Side-chain swaps in a minibinder against a Lacticaseibacillus cupin

The target is a cupin type-2 domain-containing protein from Lacticaseibacillus.

Target sequence: MSETKLELATLVPYHDHQIASRSLSRRLGITLPLTVYAMAAGETISTETASRTRLFQCLDGALTVIFTDHRTVVEPGAMLVVPAGTAHTLSAEQPCKFMQIESEVRK

Starting binder: NEENTTPEDVEEFLRYAREVYERNRDELSEGELERLMELGRKYPRVGRLLYRLYRRFLRRAEERGGVDEEDAITFVRNAYLRGESLYRRMKAEQ

Computed backbone of the complex, before any changes:
């Protein structure tokens, strides 16, 4: 048996004019979908409405999360919880890396 | 022709890639993968976008002795995200 230490901010490199990502859940032996993203400056992930609650933790730079009538910036050390059914857009005004975890809605 | 891909062609790819990603968060069928690659063969700029992602996916499958579902979903998600980036750049050039 062995522990695993991950250097999350280095798992996915930045690429000019691109968004790159890596899913880690099966390799880590966990059931929660866990994905790490690297977004070049100016990139956007178009509006989504997820069936699961999403947790976004910034790893590097700053992640802008845009909602219908407001926006929030997530810096390293912060986590934003976006409830299931909430439309959101992700934007990198500066290069950023973040981790996304999805969880079922608590009944 | 190689440079005749339009923003509308990329949008066709994006609609399908998004549908596949949203529907198959746990599994990607061989038919869905083939359809994505068919769109890459049909539209040259989509094909160039997909080529490196697909090569990486195949290399990982060879290293693992078979297809890993996380690698497959990563391929589709990255194809979709790179496609969105391409689409935005093409629209900005118009």
């Amino acid at each position: 048996m062995s522990e695993t230490k991950l250097e999350l901010a280095t798992l996915v490199p930045y690429h000019d004019h691109q968004i790159a990502s890596r899913s880690l859940s099966r390799r880590l032996g966990i059931t929660l979908p866990l994905t790490v993203y690297a977004m070049a400056a100016g990139e956007t992930i178009s509006t989504e409405t997820a069936s699961r609650t999403r947790l976004f933790q910034c790893l590097d730079g700053a992640l802008t999360v845009i909602f219908t009538d407001h926006r929030t910036v997530v810096e390293p050390g912060a986590m934003l919880v976006v409830p299931a059914g909430t439309a959101h857009t992700l934007s990198a005004e500066q290069p950023c890396k973040f981790m996304q975890i999805e969880s079922e809605v608590r009944k | 022709n190689e440079e005749n891909t339009t923003p509308e062609d990329v949008e066709e790819f994006l609609r399908y890639a998004r549908e596949v990603y949203e529907r198959n968060r746990d599994e990607l069928s061989e038919g869905e993968l083939e359809r994505l690659m068919e769109l890459g063969r049909k539209y040259p700029r989509v094909g160039r976008l997909l080529y490196r992602l697909y090569r990486r996916f195949l290399r990982r499958a060879e290293e693992r002795g078979g297809v890993d579902e996380e690698d497959a979903i990563t391929f589709v998600r990255n194809a979709y995200l790179r496609g969105e980036s391409l689409y935005r750049r093409m629209k900005a050039e118009q």

Every structure and binding outcome here is computed rather than measured.

1. Following Asn4Gly, how does the binder compare with the starting design? Prediction: It binds comparably. Position 4 lies in a loop near the binder's N-terminus, where neither asparagine nor glycine keeps a contact with the target. The starting sequence remains the working design.

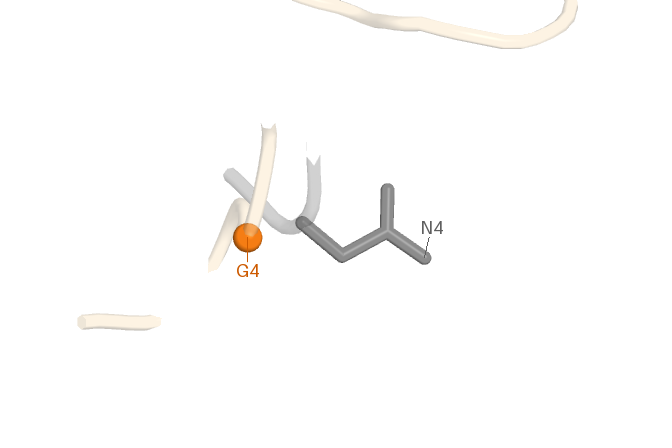
Asn4Gly, with the old side chain in gray and the new residue in orange; target residues, blue in these close-ups, are too distant to appear here. Dashes in these pictures mark polar contacts in a single prediction; the description keeps to bonds found in a majority of the models.

2. Does Arg77Ser strengthen the binder's hold on the target? Prediction: No, binding gets much weaker. From the binder's fourth helix, Arg77 hydrogen-bonds to target Ser21 and Ser23 and rests against Ser21 and Tyr37. With serine, the binder cannot be placed reliably, probably because so short a side chain cannot span that surface. Arg77 stays.

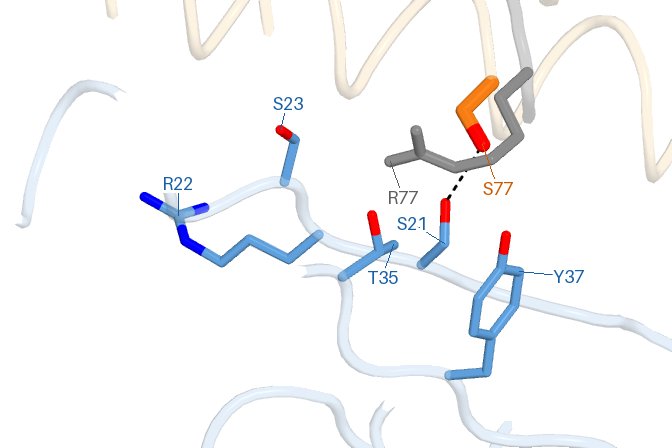
Arg77Ser with target Ser21, Arg22, Ser23, Thr35 and Tyr37.

3. Could Val67Pro cost the binder some of its grip? Prediction: No, the grip tightens. Neither residue at this loop position holds onto the target, but contacts shift elsewhere. Binder Asn24 gains a hydrogen bond to target Arg26, and the backbone of binder Asp26 gains one to target Arg52. Losses include the salt bridge from binder Asp68 to target Arg26 and the hydrogen bond from binder Arg77 to target Ser21. Proline may stiffen the loop before helix 4 and adjust how the binder sits. The swap joins the working design.

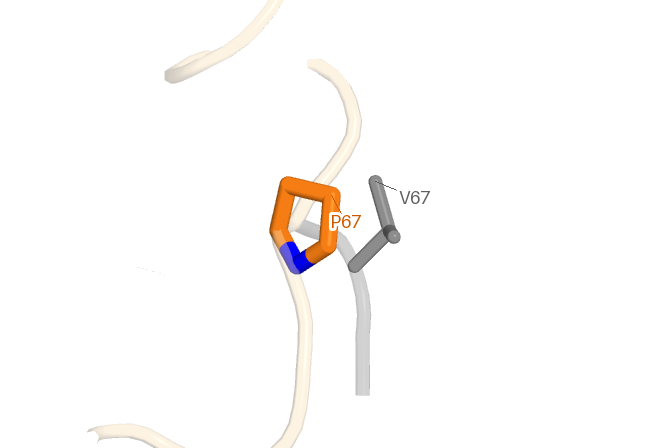
Val67Pro, with the earlier binder laid onto the new pose and no target residue near enough to draw.

4. Following Lys42Glu and Ser85Thr, how does the binder compare with the working design? Prediction: It binds better. Position 42, in helix 2, has no lasting target contact with either charge. In helix 4, Thr85 keeps serine's hydrogen bond to target Glu43 but lacks the one to the His17 backbone. These contacts do not explain the gain, and neither swap can take sole credit. Both are carried forward.

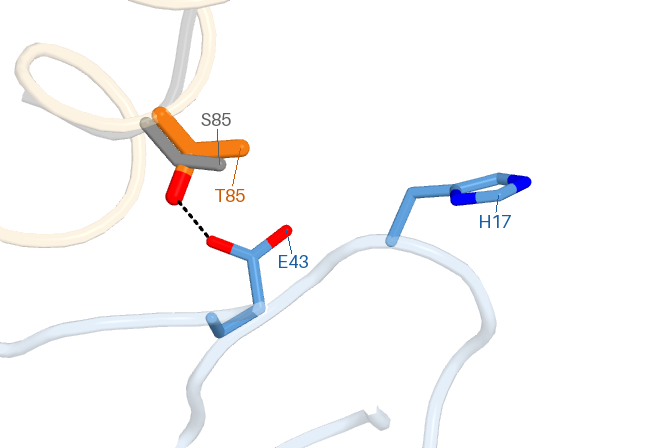
Ser85Thr with target His17 and Glu43.

5. Do Ile73Asp and Arg88Met together strengthen the binder's hold? Prediction: No, binding gets much weaker. Both sit in helix 4, where Ile73 grazes target Ser23 and Arg26, while Arg88 forms a salt bridge with target Glu43 and a hydrogen bond to the Thr44 backbone. The variant has no dependable docking position. Losing the charge pair could be responsible, as could putting a charge at position 73. Neither swap is kept.

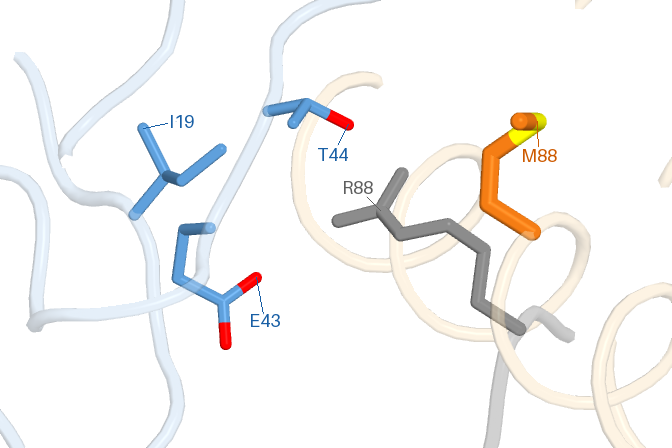
Arg88Met with target Ile19, Glu43 and Thr44.

6. Could Ile73Thr cost the binder some of its grip? Prediction: Yes, the grip loosens. Threonine still brushes target Ser23 but no longer reaches Arg26, and nearby binder Glu70 loses hydrogen bonds to the backbone of target Leu24, Ser25 and Arg26. The larger, nonpolar isoleucine may help seat that glutamate. Ile73 stays.

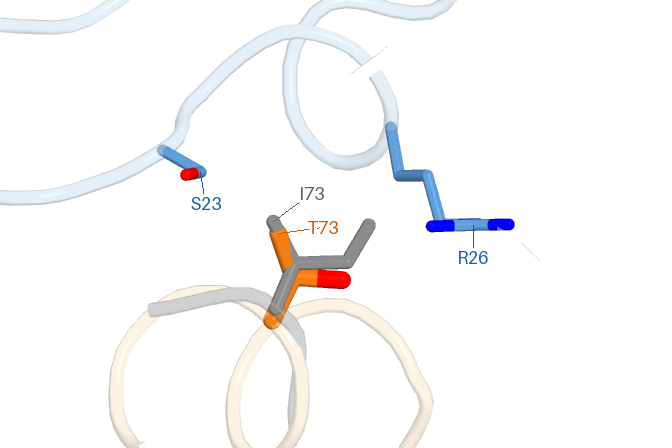
Ile73Thr with target Ser23 and Arg26.

7. Following Glu70Thr, how does binding compare with that of the working design? Prediction: It is far worse. Early in helix 4, Glu70 hydrogen-bonds to the target backbone from Leu24 through Arg27 and forms a salt bridge with Arg27. Threonine only skims target Ser23, Arg26 and Arg27. A short target helix begins at Ser25, and helix starts typically expose backbone NH groups that suit a carboxylate, so threonine probably lacks both the charge and the reach. The swap is dropped.

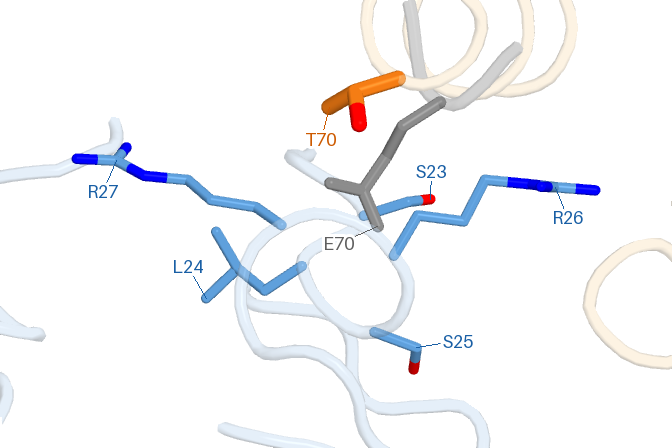
Glu70Thr with target Ser23 through Arg27.

8. Does Glu27Ile strengthen the binder's hold on the target? Prediction: Yes, it strengthens binding. In this binder loop, glutamate lies against target Pro33, whereas isoleucine meets both Pro33 and Arg26. A nonpolar side chain plausibly fits better against the proline ring and the arginine's carbon stem. Binder Asp26 also gains a salt bridge with target Arg26, and target Ser23 trades a hydrogen bond from binder Arg77 for one from binder Glu70. Ile27 enters the working design.

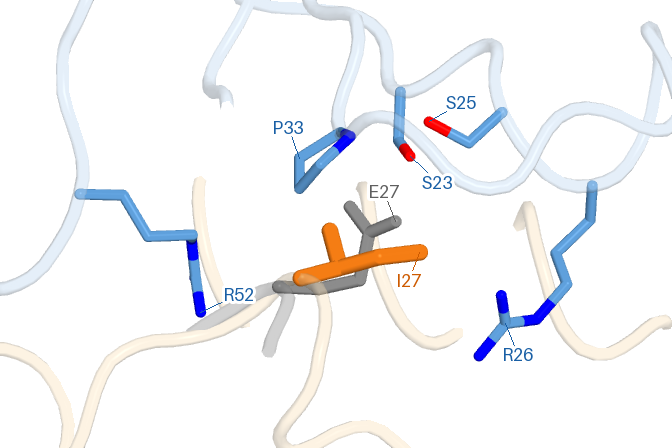
Glu27Ile with target Ser23, Ser25, Arg26, Pro33 and Arg52.

9. Could Glu70Tyr cost the binder some of its grip? Prediction: Yes, the grip loosens greatly. Binder Glu70 now hydrogen-bonds to target Ser23 as well as the backbone from Leu24 through Arg27. With tyrosine, no convincing complex emerges. A bulky, neutral ring seems a poor substitute for a compact carboxylate at this helix start. The working design is unchanged.

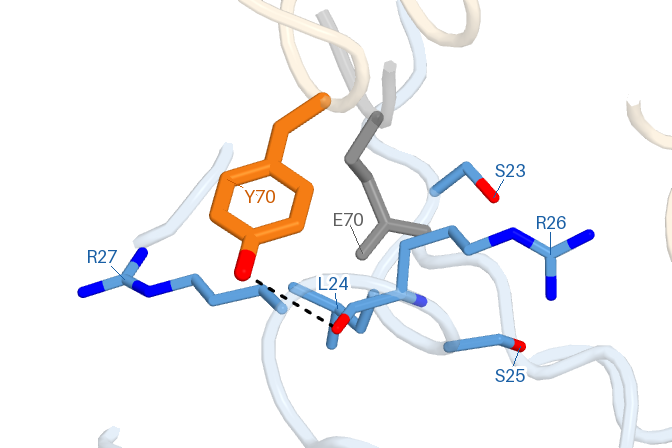
Glu70Tyr with target Ser23 through Arg27.

10. Following Glu70Gln and Arg89Ala, how does the binder compare with the working design? Prediction: It binds far worse. Its placement on the target becomes uncertain. Glutamine has glutamate's length but no charge to offer the target backbone, while alanine removes a helix 4 side chain that only grazes target His17. The lost charge is a plausible cause, but the paired swaps cannot be separated. Both are discarded.

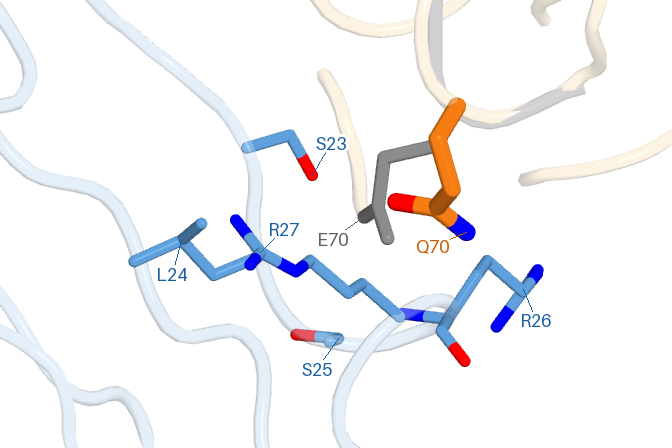
Glu70Gln, laid onto the earlier design's pose, with target Ser23 through Arg27.

11. Do Glu70Asp and Thr85Ser strengthen the binder's hold? Prediction: No, binding gets weaker. Asp70 keeps hydrogen bonds to target Ser23 and the backbone of Ser25 through Arg27, but misses the Leu24 backbone. Binder Ser85 keeps the bond to target Glu43 and regains the one to the His17 backbone. The shorter carboxylate appears to do much of glutamate's job, though either swap could account for the decline. Neither is carried forward.

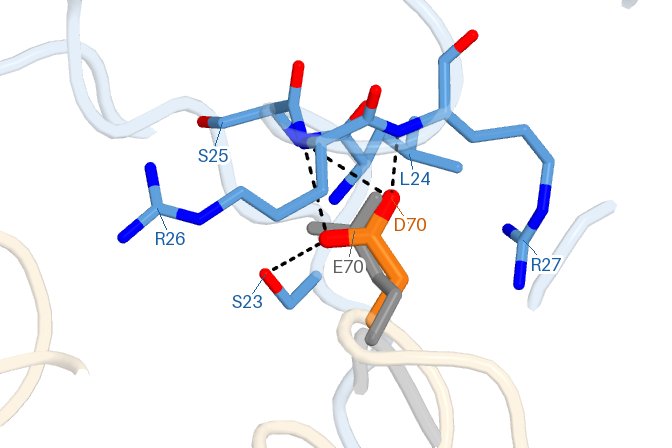
Glu70Asp with target Ser23 through Arg27.

12. Could Glu19Arg cost the binder some of its grip? Prediction: Yes, the grip loosens sharply. Neither side chain at this helix 1 position has a stable target contact, yet the following loop sits differently. Binder Asp26 loses its links to target Arg26 and Arg52, lying instead against Pro33 and near the like-charged Glu102. Binder Ile27 loses its contact with target Pro33. The charge reversal may act indirectly through this loop, although how is unclear. Glu19 stays.

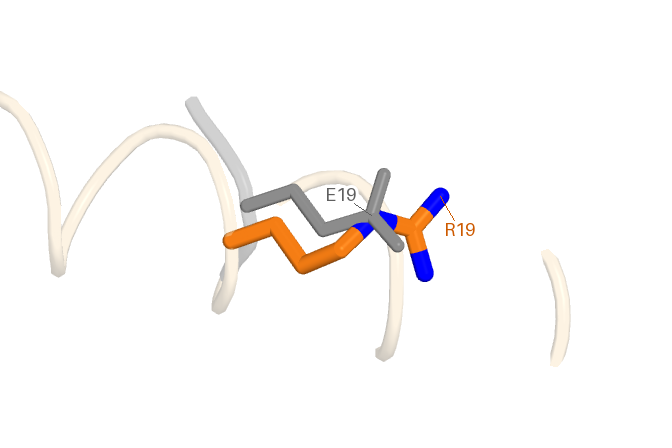
Glu19Arg, with no target residue near enough to draw.

13. Following Glu69Asp, how does the binder compare with the working design? Prediction: It binds comparably. At the start of helix 4, Glu69 has no persistent target contact, and aspartate only brushes target Arg26. Binder Ile73 also settles against that arginine. Shortening a peripheral side chain while keeping its charge seems to matter little. The working design retains Glu69.

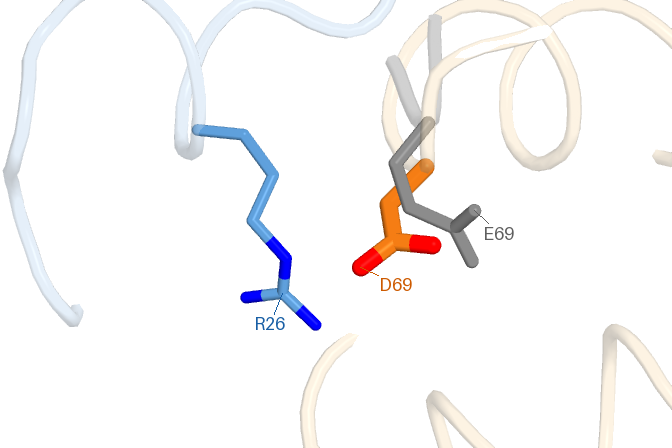
Glu69Asp with target Arg26.

14. Does Arg82Lys strengthen the binder's hold on the target? Prediction: No, binding gets weaker. Arg82, in helix 4, rests against target Gln18, whereas lysine makes only glancing contact with Gln18 and Ile19. Since both are positive, the difference probably lies in arginine's reach and its broad, flat guanidinium group. Arg82 stays.

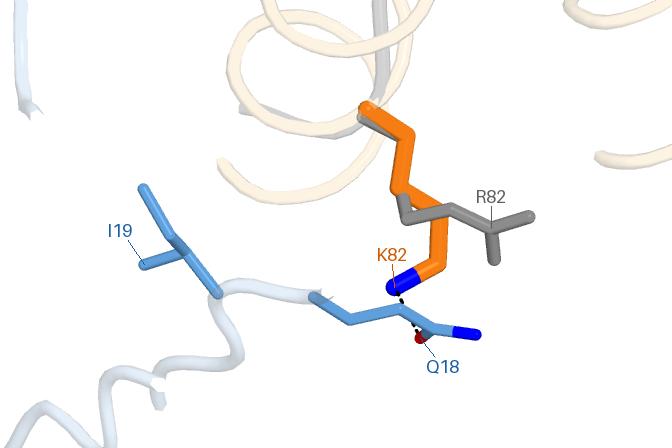
Arg82Lys with target Gln18 and Ile19.

15. Could Arg88Trp cost the binder some of its grip? Prediction: Yes, the grip loosens greatly. Binder Arg88 pairs with target Glu43, and the tryptophan variant finds no well-defined seat. A large neutral ring cannot replace a salt bridge. That reading also fits round 5, where methionine removes the same charge alongside another swap. Arg88 is retained.

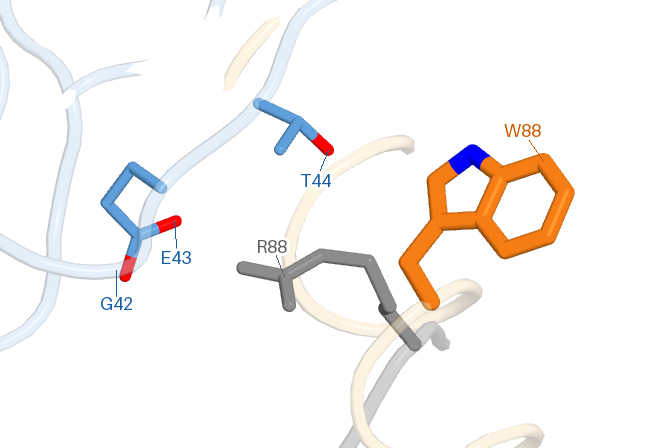
Arg88Trp with target Gly42, Glu43 and Thr44.

16. Following Arg77Thr and Arg89Phe, how does the binder compare with the working design? Prediction: It binds far worse. In the working design, Arg77 hydrogen-bonds to target Thr35 and lies against Tyr37, while binder Arg89 skims target His17. The variant cannot be positioned with confidence. Shortening residue 77 echoes round 2, but this pair does not show which swap is responsible. Both are dropped.

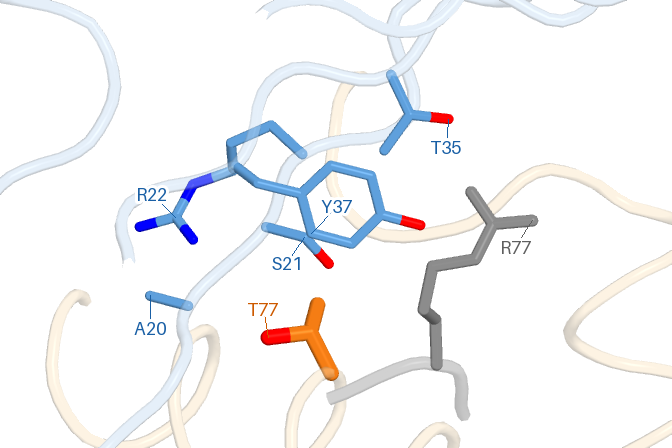
Arg77Thr with target Ala20, Ser21, Arg22, Thr35 and Tyr37.

17. Does Arg89Phe alone strengthen the binder's hold? Prediction: No, binding gets much weaker. Even with binder Arg77 intact, no reliable complex forms, which Arg89's faint contact with target His17 does not explain. Its charge or polarity may matter in a less direct way. The losses in rounds 10 and 16 therefore cannot be assigned solely to positions 70 and 77. Arg89 stays.

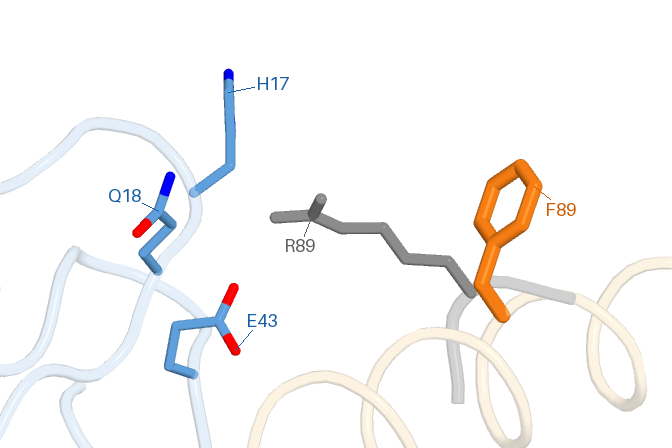
Arg89Phe with target His17, Gln18 and Glu43.

18. Could Glu70His cost the binder some of its grip? Prediction: Yes, the grip loosens sharply. Histidine leans on target Arg22 and Arg27 and hydrogen-bonds to the Ser23 backbone, but glutamate's bonds along Leu24 through Arg27 are gone. Binder Ile73 also loses its packing against target Ser23, as does binder Arg77 against target Tyr37. A mostly neutral ring apparently cannot anchor this end of helix 4. The swap is discarded.

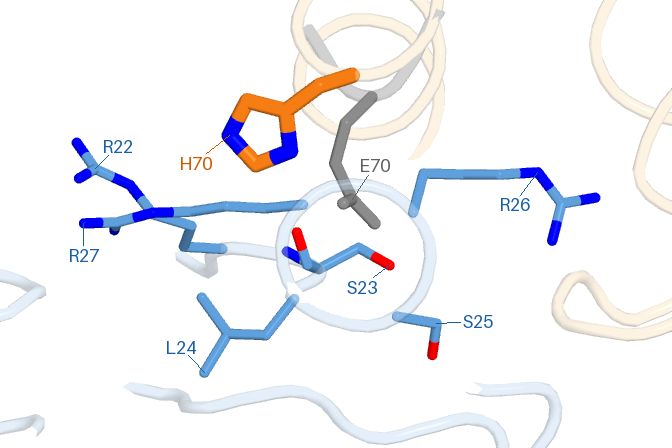
Glu70His with target Arg22 through Arg27.

The best design overall is the working design from round 8, carrying Glu27Ile, Lys42Glu, Val67Pro and Ser85Thr. It is predicted to bind far better than the starting binder, with a confidently modelled interface.

Final binder: NEENTTPEDVEEFLRYAREVYERNRDILSEGELERLMELGREYPRVGRLLYRLYRRFLRRAEERGGPDEEDAITFVRNAYLRGETLYRRMKAEQ

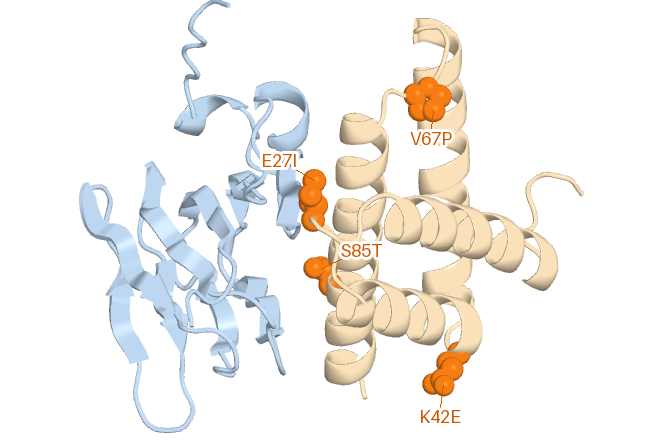
The whole final complex, with the target in pale blue, the binder in pale orange and side chains that differ from the start as orange spheres.

The predictions favor a binder whose fourth helix carries most of the interface. Position 70 calls for glutamate, whose carboxylate meets the target backbone from Leu24 through Arg27. Arginine is favored at binder position 77 against target Thr35 and Tyr37, at 82 against target Gln18, and at 88 opposite target Glu43. Isoleucine suits position 73 beside target Ser23, and a small hydroxyl side chain at 85 reaches target Glu43. Binder Thr74 and Asn78 hydrogen-bond to the target strand at Ser23 and Ser21, and binder Leu81 covers the hydrophobic patch of target Ile19, Tyr37 and Ile45, although no swap tests these positions.

Outside that helix, the predictions favor proline at binder position 67 and nonpolar isoleucine at 27, against target Arg26 and Pro33. Binder Asn24 and Asp26 add polar contacts with that same arginine.

The changes to avoid, on these predictions, are uncharged residues at binder position 70, smaller polar ones at 73 or 77, lysine at 82 and loss of the positive charge at 88. Glu19Arg and Arg89Phe are also strongly disfavored, so a binder residue with little or no target contact is not necessarily free to change.